# A minibinder against a Salinibacter 3'-5' exonuclease

Our target was a 3'-5' exonuclease from Salinibacter, possibly one domain of it: MDVFLDTETTGSGPQDAVIEVGVVAAQGEVLIHTLVAPLAPVTRGARRVHGITDEELADAPPFATVADRLDAVFGDADRVWTFGPTYDRRMLLQTATLADRPTTRRRIQEGTWKDVQPRATHVLGDTERVALTDAARRLGVAIPTEGHHHRALYDAKLARRVWTSVRRPASG

We began with this 78-residue minibinder: QSIDDLSNEEFQAFMARVREKLFAHLRANGKSAAYFSAEDLENALPALLAEFEQLLREKGLDDITVDEFNDYLFHPFK

In silico complex, binder last:
């Protein structure tokens, strides 16, 4: 099973943690759409990007609860796709460490991580990496009707739609 | 001027200048500007700090240090 994953975080530093996870299956099913209780304060820079407020995070489930769902996803997935460099992998590993979830950390580490962006960049003929929303616009893929860019489920849905548009057909 | 006061269009224009500096640095060091990894980005940042600091000063963004700016650098490519 191919899945598409995106996260939002408190920031990019070594003590920062994931605060939102979105996972979509290749056929479009939403597997995870959740906020995560922050293990660090949300930085100004991160908030500028994703807009997630402390009020929104106040009742978010702890990472332990989300980790059980991630265990299931990583146990079943053949490939975990992101759009762009594997920043999400690093931040998930870091959050699992901070939350003392070594089994979840091991499954994330052992997962087969793939990046949609190189193929999208190639198909569009760019010499510099293509941004997710630019790729989606130029490829003419459907835009999610709820949420906005820099929210985890929205971006995971876009990544899936870009992948569908640029992937090679399976050999028959 | 605060980075938080920039419109989304102004913010994206500023980030385009930041990306240009990053891509130039990556190419100068034998890396692909099309296919670089998160590790490539993290390894490039120390060498780019002075250039990013100058871009912040040129734009008049005086409420943020270059170290605080790092949080913006991992998101522009999503």
């Amino acid at each position: 099973m191919d899945v598409f994953l995106d996260t939002e975080t408190t920031g990019s530093g070594p003590q920062d943690a994931v605060i939102e996870v979105g996972v979509v299956a290749a056929q479009g099913e939403v597997l995870i759409h959740t906020l995560v209780a922050p293990l660090a304060p949300v930085t100004r820079g991160a908030r500028r990007v994703h807009g997630i407020t402390d009020e929104e995070l106040a009742d978010a489930p702890p990472f332990a609860t989300v980790a059980d769902r991630l265990d299931a996803v990583f146990g079943d997935a053949d490939r975990v796709w992101t759009f762009g460099p594997t920043y999400d992998r690093r931040m998930l590993l870091q959050t699992a460490t901070l939350a003392d979830r070594p089994t979840t950390r091991r499954r994330i580490q052992e997962g087969t991580w793939k990046d949609v962006q190189p193929r999208a960049t190639h198909v569009l003929g760019d010499t510099e990496r293509v941004a997710l929303t630019d790729a989606a616009r130029r490829l003419g893929v459907a835009i999610p009707t709820e949420g906005h860019h820099h929210r985890a489920l929205y971006d995971a849905k876009l990544a899936r739609r870009v992948w569908t548009s640029v992937r090679r057909p399976a050999s028959g | 001027q605060s980075i938080d006061d920039l419109s989304n269009e102004e913010f994206q224009a500023f980030m385009a200048r930041v990306r240009e500096k990053l891509f130039a640095h990556l190419r100068a060091n034998g890396k692909s500007a099309a296919y670089f990894s998160a590790e490539d980005l993290e390894n490039a940042l120390p060498a780019l700090l002075a250039e990013f600091e100058q871009l912040l000063r040129e734009k008049g963004l005086d409420d943020i240090t270059v170290d605080e700016f790092n949080d913006y650098l991992f998101h522009p490519f999503k």

The binder's N-terminal segment met target R48, while its first helix and the following loop lay against target E128 and R129. Its third helix ran past target S12, G45 and V49.

All structures here were modeled, and the binding outcomes were predictions drawn from them, not measurements. Each trial started from the best design so far, the parent sequence, and only improvements were carried forward.

## The central loop and its flanks

In trial 1, Y35R improved predicted binding and entered the parent sequence. The tyrosine had rested on target P118, whereas the arginine's backbone hydrogen-bonded to target R129. Backbone bonds also appeared at binder A34, F77 and K78, so the benefit may have come from reseating the chain.

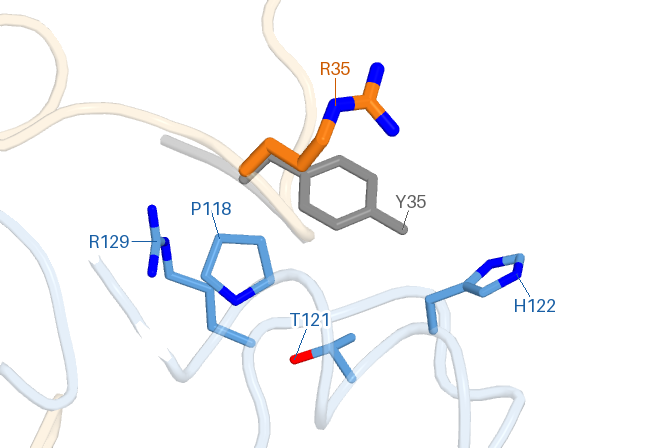
Y35R near target P118 and R129, with the old side chain gray, the new one orange and target residues blue. These views use one predicted model apiece and draw its polar contacts as dashes; the discussion ignores those that don't recur across predictions.

Trial 2, A33T/A34I, reduced predicted binding. The threonine added a hydrogen bond to target T127's backbone, and the isoleucine reached target Q117, P118 and T121. Binder R27, F36 and A38 lost contacts, however, perhaps the cost of fitting adjacent branched side chains into this parent sequence.

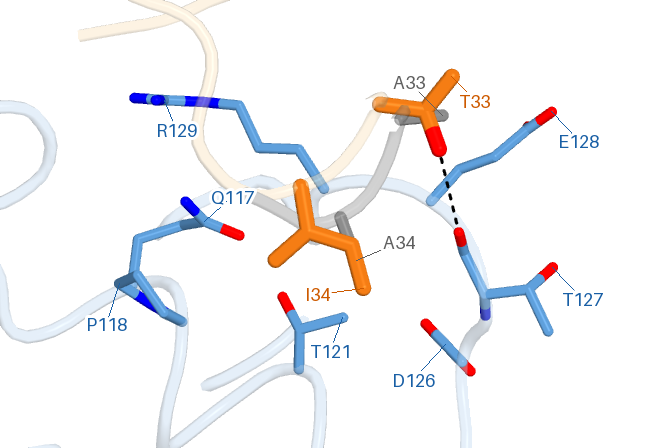
A33T/A34I beside target P118, T121, T127 and E128.

## The third helix and the two ends

With N70R/H75Y, trial 3 left predicted binding unchanged. The arginine leaned on target S12 and the tyrosine hydrogen-bonded to target T9, while binder I3 lost its backbone bond to target R48. Gains and losses may have canceled.

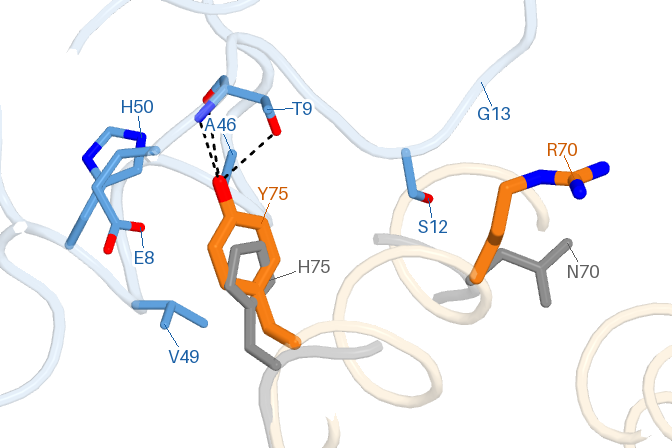
N70R/H75Y with target T9, S12 and V49.

F23V/F77L, in trial 4, was predicted to impair binding. Both positions kept their partners, target E128 and Q117 respectively, but binder A34 lost its backbone bond to target T127. The smaller side chains possibly supported the interface less well, though neither was tested alone.

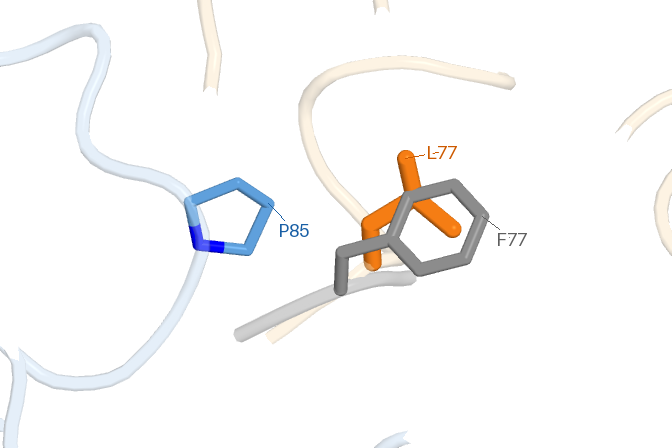
F77L beside target P85.

Trial 5 tested D4T, and predicted binding fell sharply. The aspartate had formed a salt bridge with target R44; with neutral threonine, the binder could not be placed reliably. This single substitution suggested that the charge pair helped anchor the N-terminus.

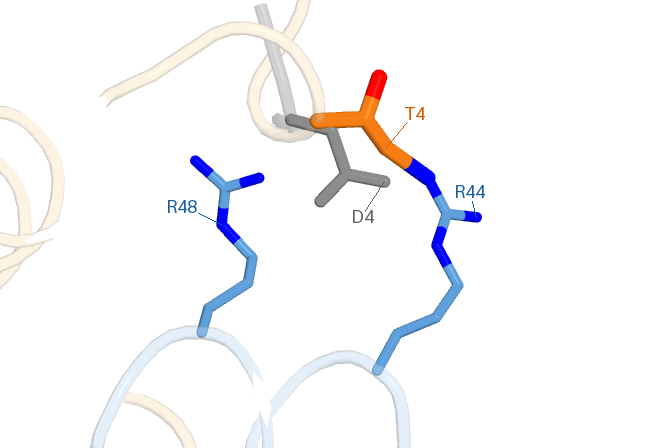
D4T with target R44 and R48.

## Around target T127 and E128

In trial 6, A34I/E53N made the design more likely to bind, by the model, and both substitutions were kept. Alanine had touched only target T127, while the larger isoleucine spread across target P118, T121, T127 and E128, its backbone bonding to target Q117. Better surface coverage was a plausible reason, but although binder position 53 made no steady contact before or after, its contribution could not be excluded.

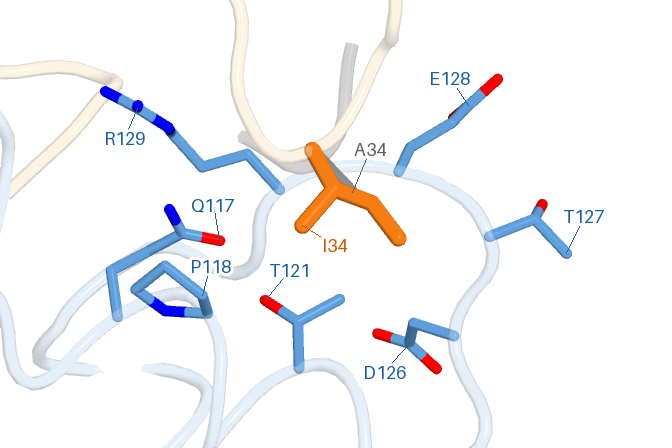
A34I among target Q117, P118, T121, T127 and E128.

Predicted binding was greatly reduced by F23K/A33H in trial 7. Lysine replaced the aromatic contact against target E128 and R129 with a salt bridge to E128, while binder R27 lost its own. Histidine bonded to target T127 but gave up the backbone pairing with target R129. The new polar contacts apparently made poor replacements.

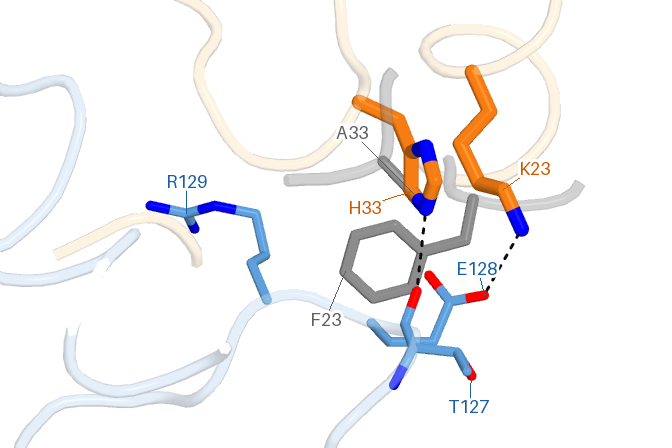
F23K/A33H facing target T127, E128 and R129.

## Target T9 and the central loop

Trial 8 took H75Y alone, with no appreciable change in predicted binding. Both rings lay against target V49, and tyrosine added hydrogen bonds to target T9's side chain and backbone. Such bonds may only repay the cost of displacing water.

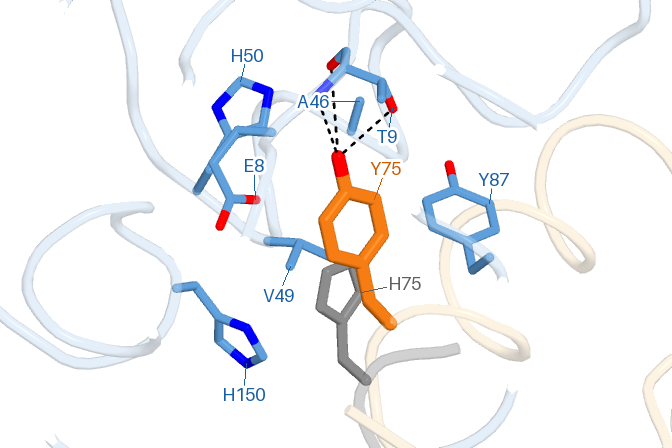
H75Y near target T9 and V49.

Trial 9 combined A33T/H75Y, which improved predicted binding and became the parent sequence. Tyrosine again bonded to target T9. Threonine preserved alanine's contacts with target E128 and R129 and added a bond to target T127's backbone. Comparison with trial 8 suggested that threonine helped in this setting, although it had belonged to a losing pair in trial 2.

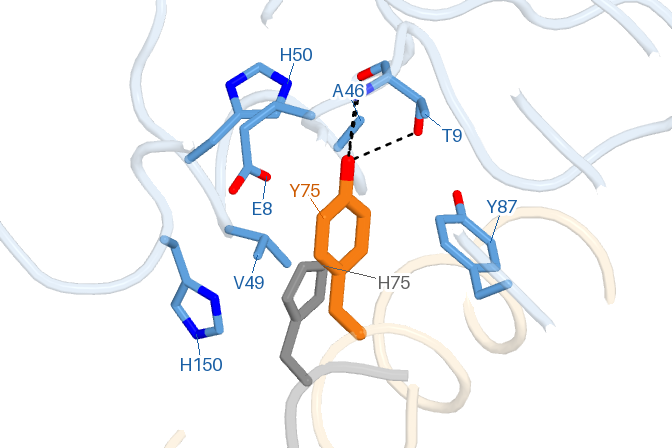
H75Y, from the A33T/H75Y pair, with target T9, A46 and V49.

## Target R44 and R48, and contacts across the site

Predicted binding held steady with I3V in trial 10. Either residue bonded to target R48 through its backbone, which probably explained why a shorter side chain mattered little.

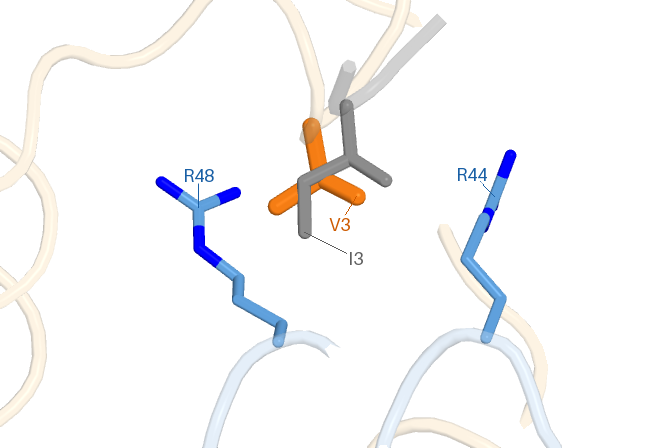
I3V beside target R44 and R48.

Trial 11, D4S/F23R, was predicted to impair binding severely. Serine lost the salt bridge to target R44, while arginine paired with target E128 but lost phenylalanine's contact with target R129. Either could have been responsible, although the result echoed the removal of aspartate in trial 5.

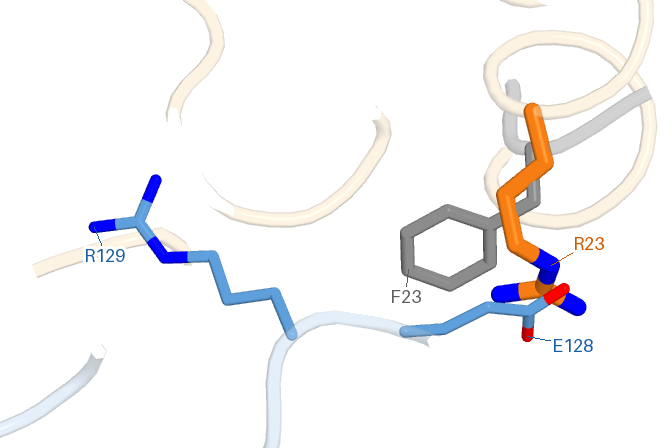
F23R against target E128 and R129.

In trial 12, F11P/Y75W left the design far less likely to bind, by the model. Proline still touched target R48, but binder L6 lost its backbone bond there, perhaps because proline distorted the first helix. Tryptophan, lacking tyrosine's hydroxyl, exchanged the bonds to target T9 for contact with target H150.

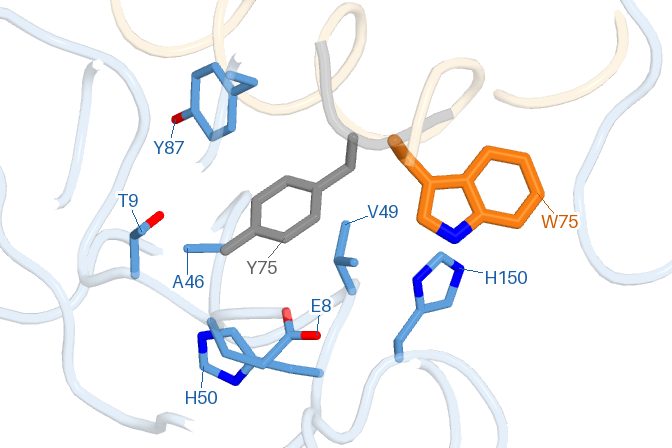
Y75W with target T9, V49 and H150.

Trial 13, F11W/I64T, brought a large drop in predicted binding. Tryptophan lay on target R48 as phenylalanine had, and binder position 64 lost only a glancing contact with target R44. The contacts did not explain the drop.

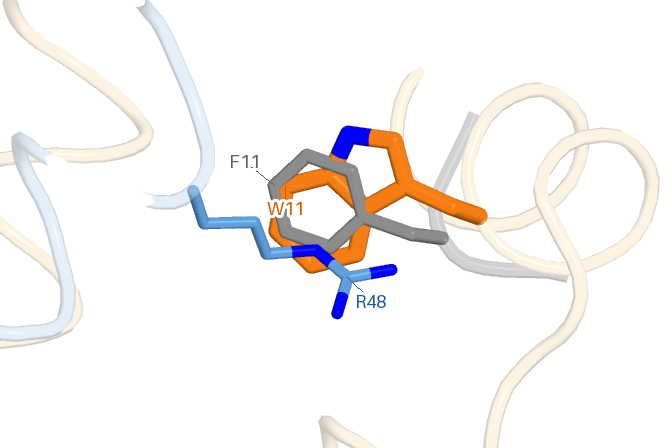
F11W next to target R48.

N8E reduced predicted binding in trial 14. Like asparagine, glutamate merely grazed target R48, forming no salt bridge despite its charge. The effect may have been indirect, since binder Y75 lost a hydrogen bond to target T9, as did binder F77 to target R129.

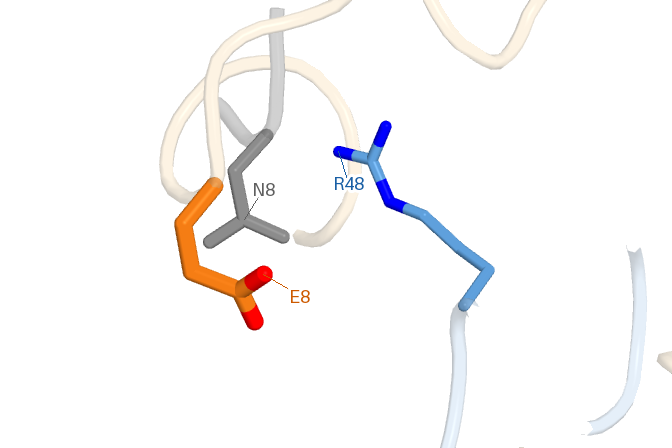
N8E near target R48.

For F11Y/Y75H, in trial 15, predicted binding was much reduced. Binder position 11 stayed against target R48, while histidine kept target V49 but lost the bonds to target T9. Since histidine and tyrosine had performed alike in trial 8, those bonds could not be assumed to explain everything.

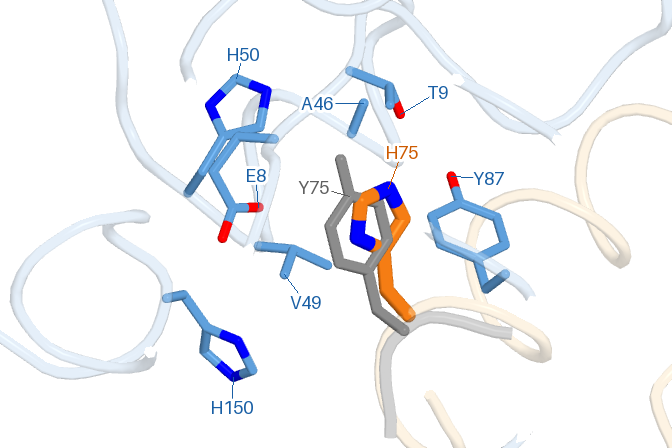
Y75H beside target T9 and V49.

Trial 16, S2A/R27K, made binding less likely in the model. Lysine retained the salt bridge to target E128. Alanine lost serine's faint contact with target R44, and binder E68 lost its salt bridge to that arginine, a possible cause that could not be assigned to either substitution.

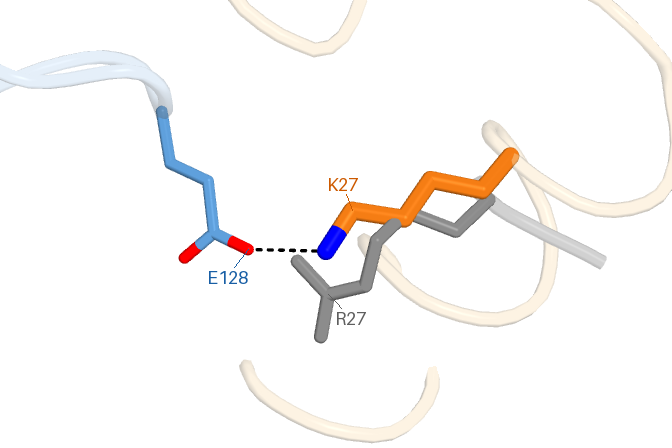
R27K facing target E128.

## The whole interface

The best design came from trial 9. It carried A33T/A34I/Y35R/E53N/H75Y, had a confidently modeled interface, and was predicted to be far more likely to bind than the start.

Its sequence was: QSIDDLSNEEFQAFMARVREKLFAHLRANGKSTIRFSAEDLENALPALLAEFNQLLREKGLDDITVDEFNDYLFYPFK

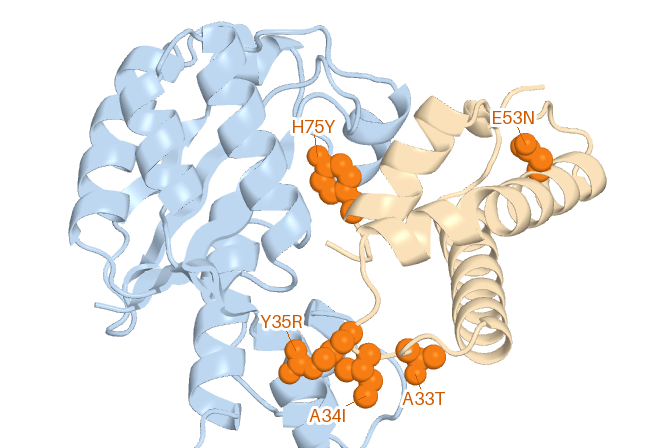
The final complex, with the target pale blue, the binder pale orange and side chains differing from the start as orange spheres.

So what did this target want? Along target P118 and T127 to R129, the predictions favored a binder loop rich in backbone hydrogen bonds, with a small hydroxyl side chain at 33, a branched hydrophobic one at 34 and arginine at 35. The first two appeared in improvements only alongside other substitutions. Nearby, the favored designs retained aromatic F23 and positively charged R27 against target E128.

At target R44 and R48, the predictions favored an acidic binder residue at 4 and keeping phenylalanine at 11, while position 3 tolerated valine. Binder Y75 spanned target T9 and V49. Binder D71, Y72 and K78 also made extensive contacts but were never varied.

The predictions argued most directly against removing the charge from binder D4 or placing glutamate at position 8. Every replacement of binder F11 or F23 also reduced predicted binding, though always in company with another substitution.